The target is a bacterial DUF4258 domain-containing protein.

Target sequence: MENDKRVRLFVDSAVRKELEQRRLSDEEIQRTISLSEKTGKKFVHPVTGHFLAGARQDKVTIWVEYAPREDGFDIYKAYQYRLEVFAWDLKTGNTRGD

Starting minibinder sequence: MSLRRRSFKVTLKGGRSLRLILEYDDDFEDVKVFLSDEATEEEIEELSMLIVAAYHLPPHSRDKKSPPWVRANSDDPDISLTATEE

Computed backbone of the complex, before any changes:
């Protein structure tokens, strides 16, 4: 057997509905978690113990709240947003981006 | 919808400081970051993730009593990046 997909997603129906409303694919979530687990760059919630992983592709940032289980991950929330970076000085209109 | 603007003092690796303004709407769908000085793409990625996690920004709705998220690798000396809201 080859573990050609190390990131299995376990998603309850309420969370699945939210993910569908946000138009987040399992592939995007899997990539975000895989990067977080590979690099070790993740956050932990001090009360729940859940992890929070983030990944940026182009100008889109994806966040996933998850917890590990024996052969995959429970998914509690995921979302995405567009993030652009500009030079300082809003008052003079001196902004750069795009 | 209303536009939110929040200001942070940020410390990078090596102790260099800069200011960061995060500008976003209530839906948190389009986010703008304004920097007072140059930062690498890697630094920008880590700073934005740190600020969103540490300050429970939307879409991480801030629960009334929920503490901020913390880095999972607390022993890593590369955890030198910090952000404090002004």
């Amino acid at each position: 057997m080859e573990n050609d997909k190390r990131v299995r997603l376990f998603v309850d129906s309420a969370v699945r509905k939210e993910l569908e409303q946000r138009r987040l694919s399992d592939e995007e979530i899997q990539r975000t978690i895989s990067l977080s687990e590979k690099t070790g760059k993740k956050f932990v919630h001090p009360v729940t113990g859940h992890f929070l992983a983030g990944a940026r592709q182009d100008k889109v940032t994806i966040w996933v709240e998850y917890a590990p289980r024996e052969d995959g991950f429970d998914i509690y929330k995921a979302y995405q947003y567009r993030l652009e970076v500009f030079a300082w000085d809003l008052k003079t209109g001196n902004t750069r981006g795009d | 919808m209303s536009l939110r603007r929040r200001s942070f003092k940020v410390t990078l690796k090596g102790g260099r400081s800069l200011r960061l303004i995060l500008e976003y709407d209530d839906d948190f769908e389009d986010v703008k970051v304004f920097l007072s000085d140059e930062a690498t793409e890697e630094e920008i990625e880590e700073l934005s993730m740190l600020i969103v996690a540490a300050y429970h920004l939307p879409p991480h709705s801030r629960d009334k009593k929920s503490p901020p998220w913390v880095r999972a690798n607390s022993d890593d000396p590369d955890i030198s990046l910090t952000a404090t809201e002004e």

All structures and binding effects are computed rather than measured.

## Mutant 1: H60Y and W69L

For H60Y with W69L, predicted binding is lower than for the starting design, which remains the running best. The binder's loop residue Trp69 lies against target Phe43, Val44, His45, His50, Phe51, Leu52 and Glu65, whereas the smaller leucine reaches only Phe43 and Pro46. Tyrosine at binder loop position 60 loses the histidine's contact with target Tyr79. Either loss could contribute.

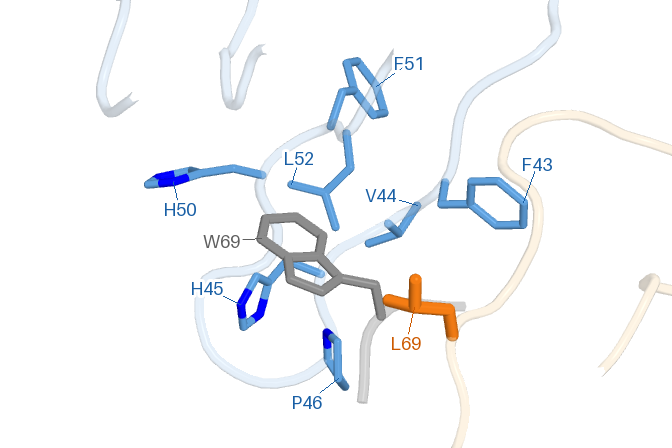
W69L, with the old side chain in gray, the new one in orange and target residues, including Phe43, His45 and Pro46, in blue. Dashes in these pictures mark polar contacts in a single prediction; only those that persist from model to model count as bonds in the text.

## Mutant 2: V31F and V33K

If V31F and V33K are engineered into the running best, the target is predicted to find it a far looser partner. Both valines sit in the binder's third strand, which forms backbone hydrogen bonds with the target, and together they touch target Tyr81, Leu83 and Val85. The mutant cannot be placed reliably. A bulky ring or a charge may fit poorly in this largely nonpolar seam.

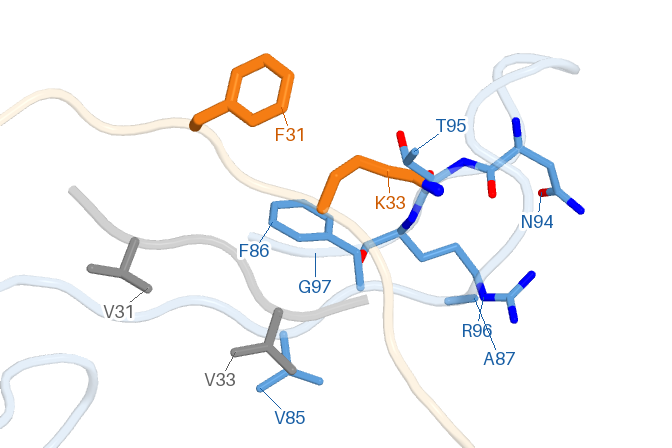
V31F and V33K, overlaid on the earlier design's pose, with target Val85, Phe86 and Ala87.

## Mutant 3: F28L and F34V

Once F28L and F34V are made, the modelled interaction is undermined. In a binder loop, Leu28 fails to keep the phenylalanine's contact with target Tyr81. In the third strand, Val34 touches target Trp88 instead of Phe86 and Thr95, while binder Ile21 loses Trp88. The smaller side chains probably cover this aromatic surface less well.

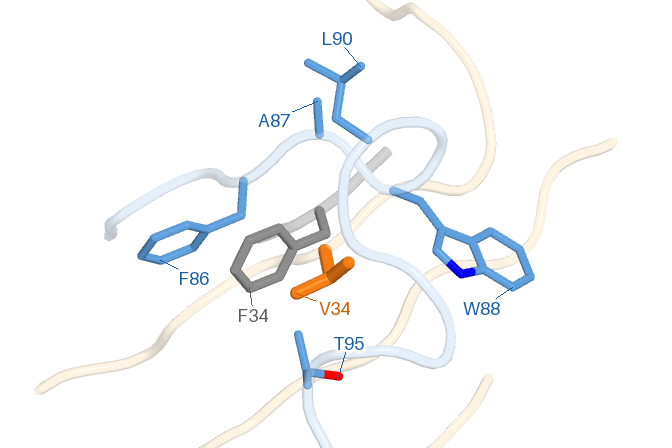
F34V with target Phe86, Trp88 and Thr95.

## Mutant 4: R19Y and V33K

The model says R19Y with V33K greatly weakens the interface. Arg19, in the binder's second strand, originally rests on target Trp88, but the mutant's pose is too uncertain to assign contacts. The recurrence of V33K suggests that a charge is unwelcome beside target Leu83 and Val85, although that replacement is not tested alone.

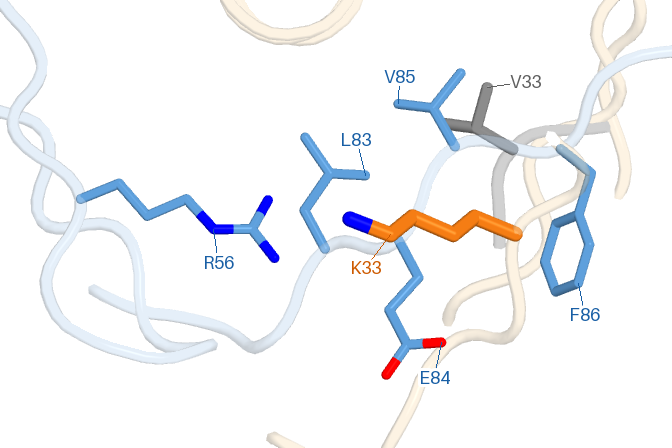
V33K with target Leu83, Glu84 and Val85.

## Mutant 5: E45Q and M49L

E45Q with M49L: essentially no change in predicted binding, and neither is kept. Both lie in the binder's first helix. Gln45 retains contact with target Arg56 despite losing the charge, and Leu49 meets target Phe43, Gly54 and Trp63 as methionine does. Similar side-chain sizes appear to preserve the fit.

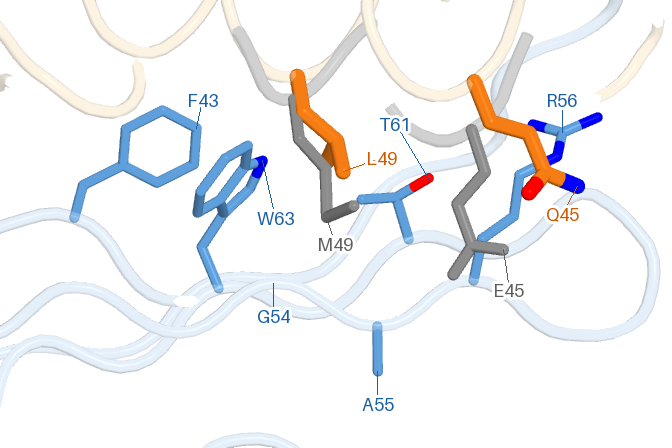
E45Q and M49L with target Phe43, Arg56 and Trp63.

## Mutant 6: S48V and Y55F

S48V with Y55F is predicted to render the binder more potent at binding the target, and this mutant becomes the running best. In the first helix, Ser48 only grazes target Trp63 and Leu83, whereas valine settles against Tyr81, plausibly a better match for a nonpolar side chain. Binder position 55 makes no lasting contact with either ring. Binder Glu45 gains a hydrogen bond to target Thr61, while binder Leu35 loses target Val85. The two replacements' contributions cannot be separated.

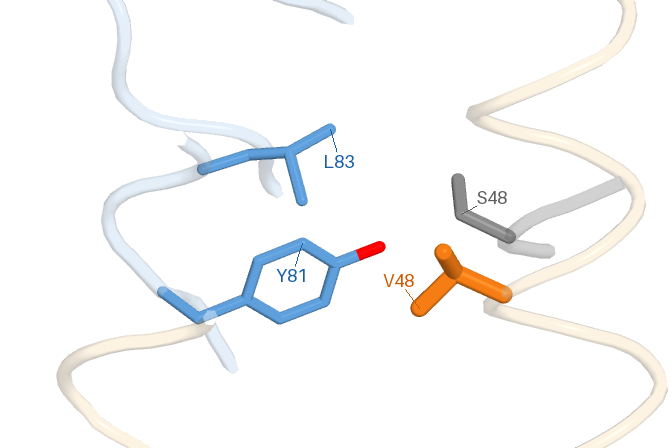
S48V with target Tyr81 and Leu83, the old binder overlaid on the new pose.

## Mutant 7: E42K and V70Y

For E42K with V70Y, computed binding is lower than for the running best. Glu42, in the binder's first helix, forms a salt bridge with target Lys41, and lysine puts like charges together instead. Binder loop residue Tyr70 keeps the backbone bond to target Val44 and adds contact with Pro46, but repulsion may outweigh that addition.

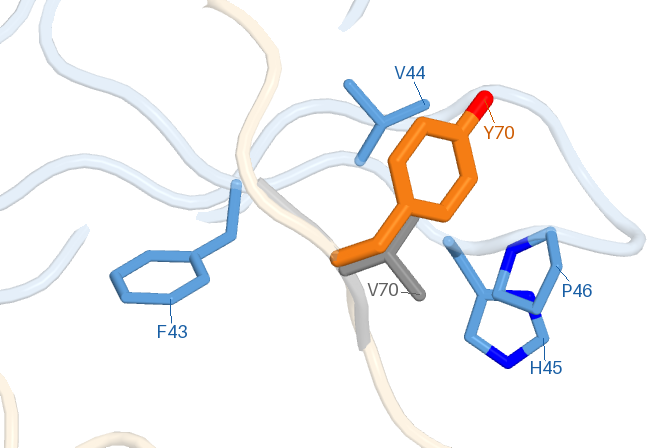
V70Y with target Val44 and Pro46.

## Mutant 8: E38P and H60R

If E38P and H60R are introduced, the target is expected to find the binder a looser partner. Binder loop position 38 has no persistent contact before or after. Binder His60 touches target Lys77 and hydrogen-bonds to Tyr79, whereas arginine gives up both and approaches the positive target Arg22, which is probably unfavorable. An effect of proline on the backbone cannot be excluded.

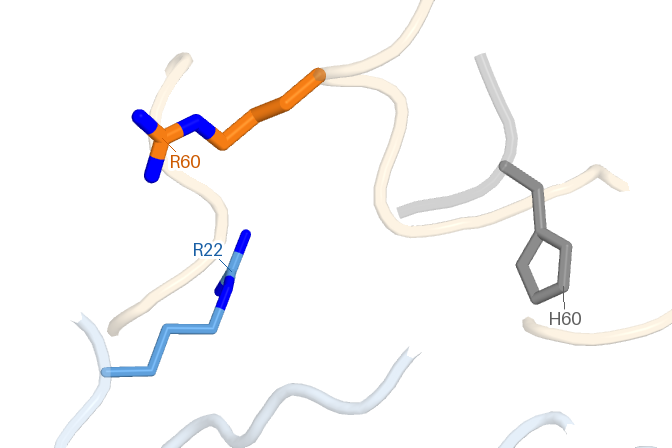
H60R with target Arg22, the old binder overlaid on the new pose.

## Mutant 9: I21R and P67K

Once I21R and P67K are made, the predicted interaction is strengthened, and both join S48V and Y55F in the running best. In the binder's second strand, the longer Arg21 reaches target Trp88, whose ring suits a cationic neighbor; Ile21 has no stable contact in the preceding design. In the binder loop, Pro67 leans on target His45, whereas Lys67 makes a backbone hydrogen bond to it and lies along Pro46 and Val47. Binder Asp63 also gains a salt bridge to target Lys77. Either replacement may supply the benefit.

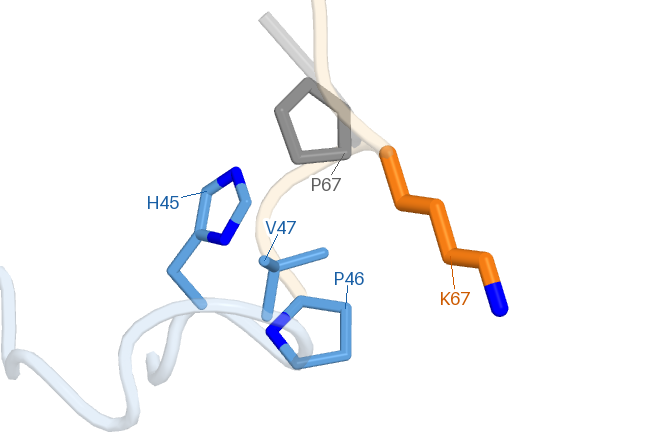
P67K with target His45, Pro46 and Val47.

## Mutant 10: D30P and R71I

The model says D30P with R71I severely weakens the interface. In the binder's third strand, Asp30 only brushes target Arg82. Proline touches target Glu84, but the backbone bond between binder Glu29 and target Arg82 disappears, suggesting distorted strand pairing. Binder loop position 71 keeps its contact with target Phe43, although binder Glu46 and Leu50 lose theirs.

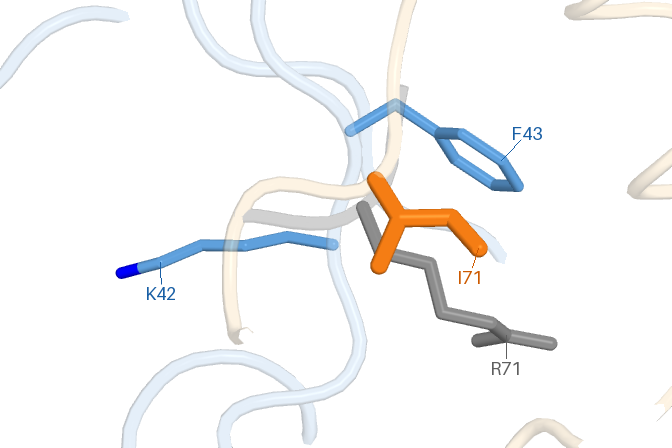
R71I with target Lys42 and Phe43.

## Mutant 11: V33A and V70I

V33A with V70I: a far worse predicted binder. Ala33 preserves the third strand's backbone bonds but no longer reaches target Leu83. Binder loop residue Ile70 adds packing against target Val44, while the salt bridge from binder Asp63 to target Lys77 is lost. The result suggests that position 33 needs nonpolar bulk as well as backbone pairing.

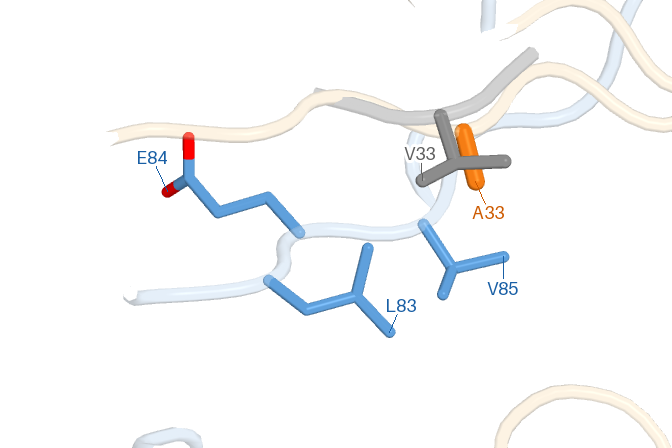
V33A with target Leu83, Glu84 and Val85.

## Mutant 12: I44R and H60Y

I44R with H60Y is expected to render the binder far less potent at binding than the running best. In the first helix, Arg44 still touches target Val85 but brings a charge to a nonpolar contact. Binder Tyr60 hydrogen-bonds to target Glu65 instead of Tyr79 and loses Lys77. Binder Glu45 also loses contacts with target Arg56 and Thr61, so both helix and loop may be disturbed.

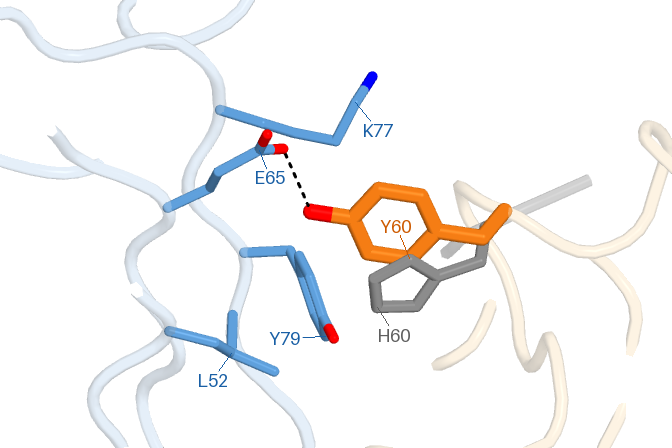
H60Y with target Glu65, Lys77 and Tyr79.

## Mutant 13: I44R and W69L

For I44R with W69L, predicted binding is much lower. Binder Arg44 loses target Val85, and Leu69 retains only target Phe43 from the tryptophan's broad footprint. The pose shifts, and the binder helix loses polar links to target Lys41 and Thr61. Removing two hydrophobic anchors together plausibly unseats the binder.

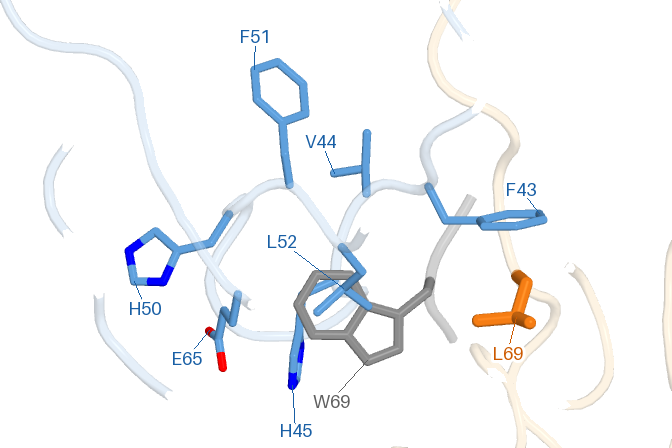
W69L with target Phe43, His45, His50 and Leu52.

## Mutant 14: V31A and K67R

If V31A and K67R are introduced, the target is predicted to find an essentially unchanged partner, and neither is carried forward. In the binder's third strand, Ala31 loses target Tyr81 and Leu83 but keeps its backbone bonds. In the loop, Arg67 retains only target Val47. New contacts may compensate: binder Val33 meets target Val85, and binder Lys65 meets target His45 and Val47.

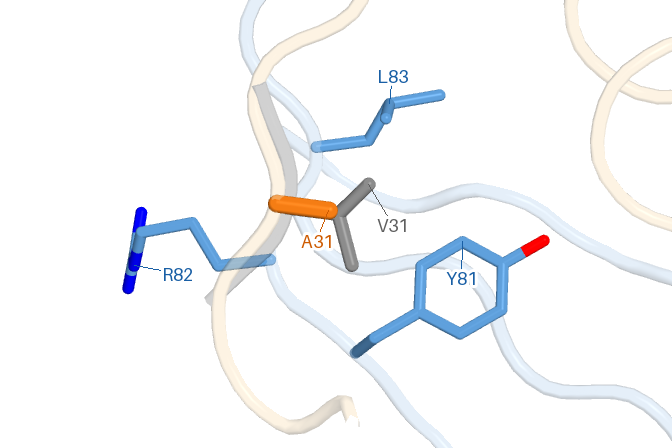
V31A with target Tyr81, Arg82 and Leu83.

## Mutant 15: L50E and S66V

Once L50E and S66V are made, the computed interaction is undermined. In the binder's first helix, Glu50 still touches target Phe43, but a carboxylate probably suits that ring less than leucine does. In the binder loop, Val66 lacks serine's hydroxyl and loses the hydrogen bond to target His45. Binder Glu46 and Met49 also lose contact with target Phe43.

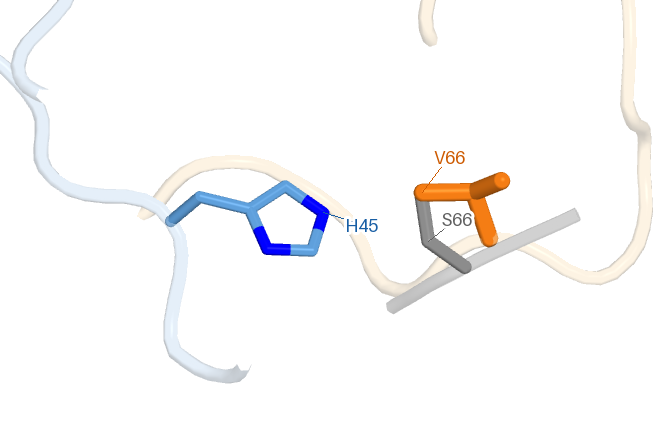
S66V with target His45.

## Mutant 16: L35H and P59E

The model says L35H with P59E weakens the interface. His35 keeps the third strand's backbone bonds to target Phe86 and Trp88 and adds contact with Ala87. Binder loop residue Pro59 rests on target Tyr79 and makes a backbone hydrogen bond to Lys77, whereas glutamate scarcely reaches Lys77. Proline's rigidity may help position this loop, although the binder helix also loses links to target Lys41 and Thr61.

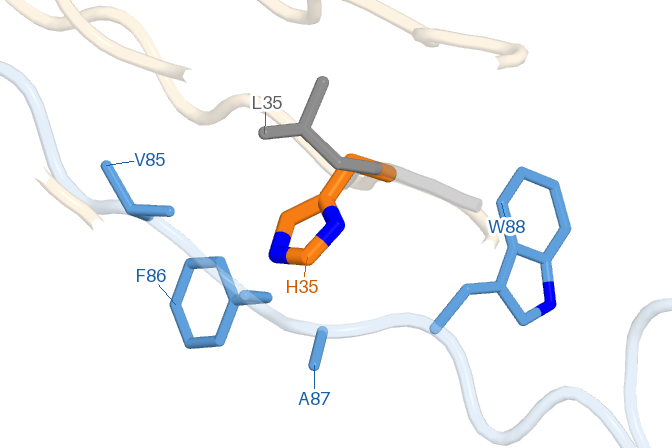
L35H with target Phe86, Ala87 and Trp88.

## Final design and target preferences

The overall best is mutant 9, which carries I21R, S48V, Y55F and P67K. Its interface is modelled with confidence, and its predicted binding is far better than that of the starting design.

Final sequence: MSLRRRSFKVTLKGGRSLRLRLEYDDDFEDVKVFLSDEATEEEIEELVMLIVAAFHLPPHSRDKKSKPWVRANSDDPDISLTATEE

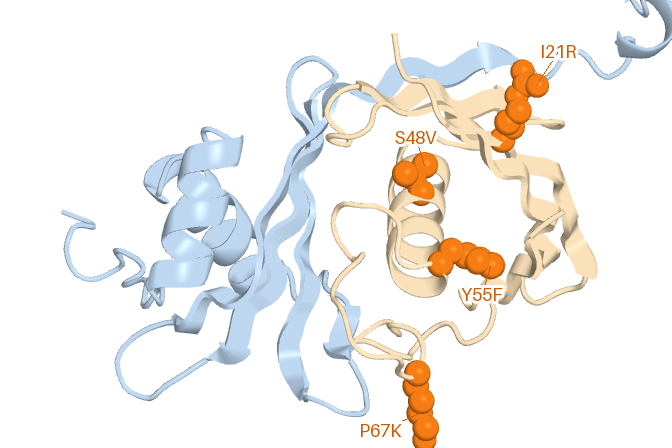
The final complex, with the target in pale blue, the binder in pale orange and side chains that differ from the start as orange spheres.

Because replacements come in pairs, preferences at single positions are inferences. The predictions favor a binder whose residues 29 to 35 pair by backbone hydrogen bonds with target Arg82 through Trp88. Along this stretch they favor valine at 33 against target Leu83, and aromatic rings at 28 and 34 against target Tyr81 and Phe86. Binder position 31 can tolerate alanine, at least alongside K67R, and arginines at 19 and 21 cover target Trp88.

In the binder helix, the predictions favor nonpolar side chains at 44, against target Val85, and at 49 and 50, against target Phe43, with an acid at 42 facing target Lys41. Binder Val48 and Phe55 are favored as a pair, although neither holds a steady contact in the final model, leaving their benefit partly unexplained. In the binder loops, the preferred residues are Pro59 and His60 beside target Lys77 and Tyr79, Ser66 and a long basic residue at 67 beside target His45 to Val47, and the broad ring of Trp69.

The predictions disfavor charges at binder positions 33, 44 and 50, positive side chains near target Lys41 or Arg22, proline at binder position 30, and smaller side chains in place of binder Val33 or Trp69.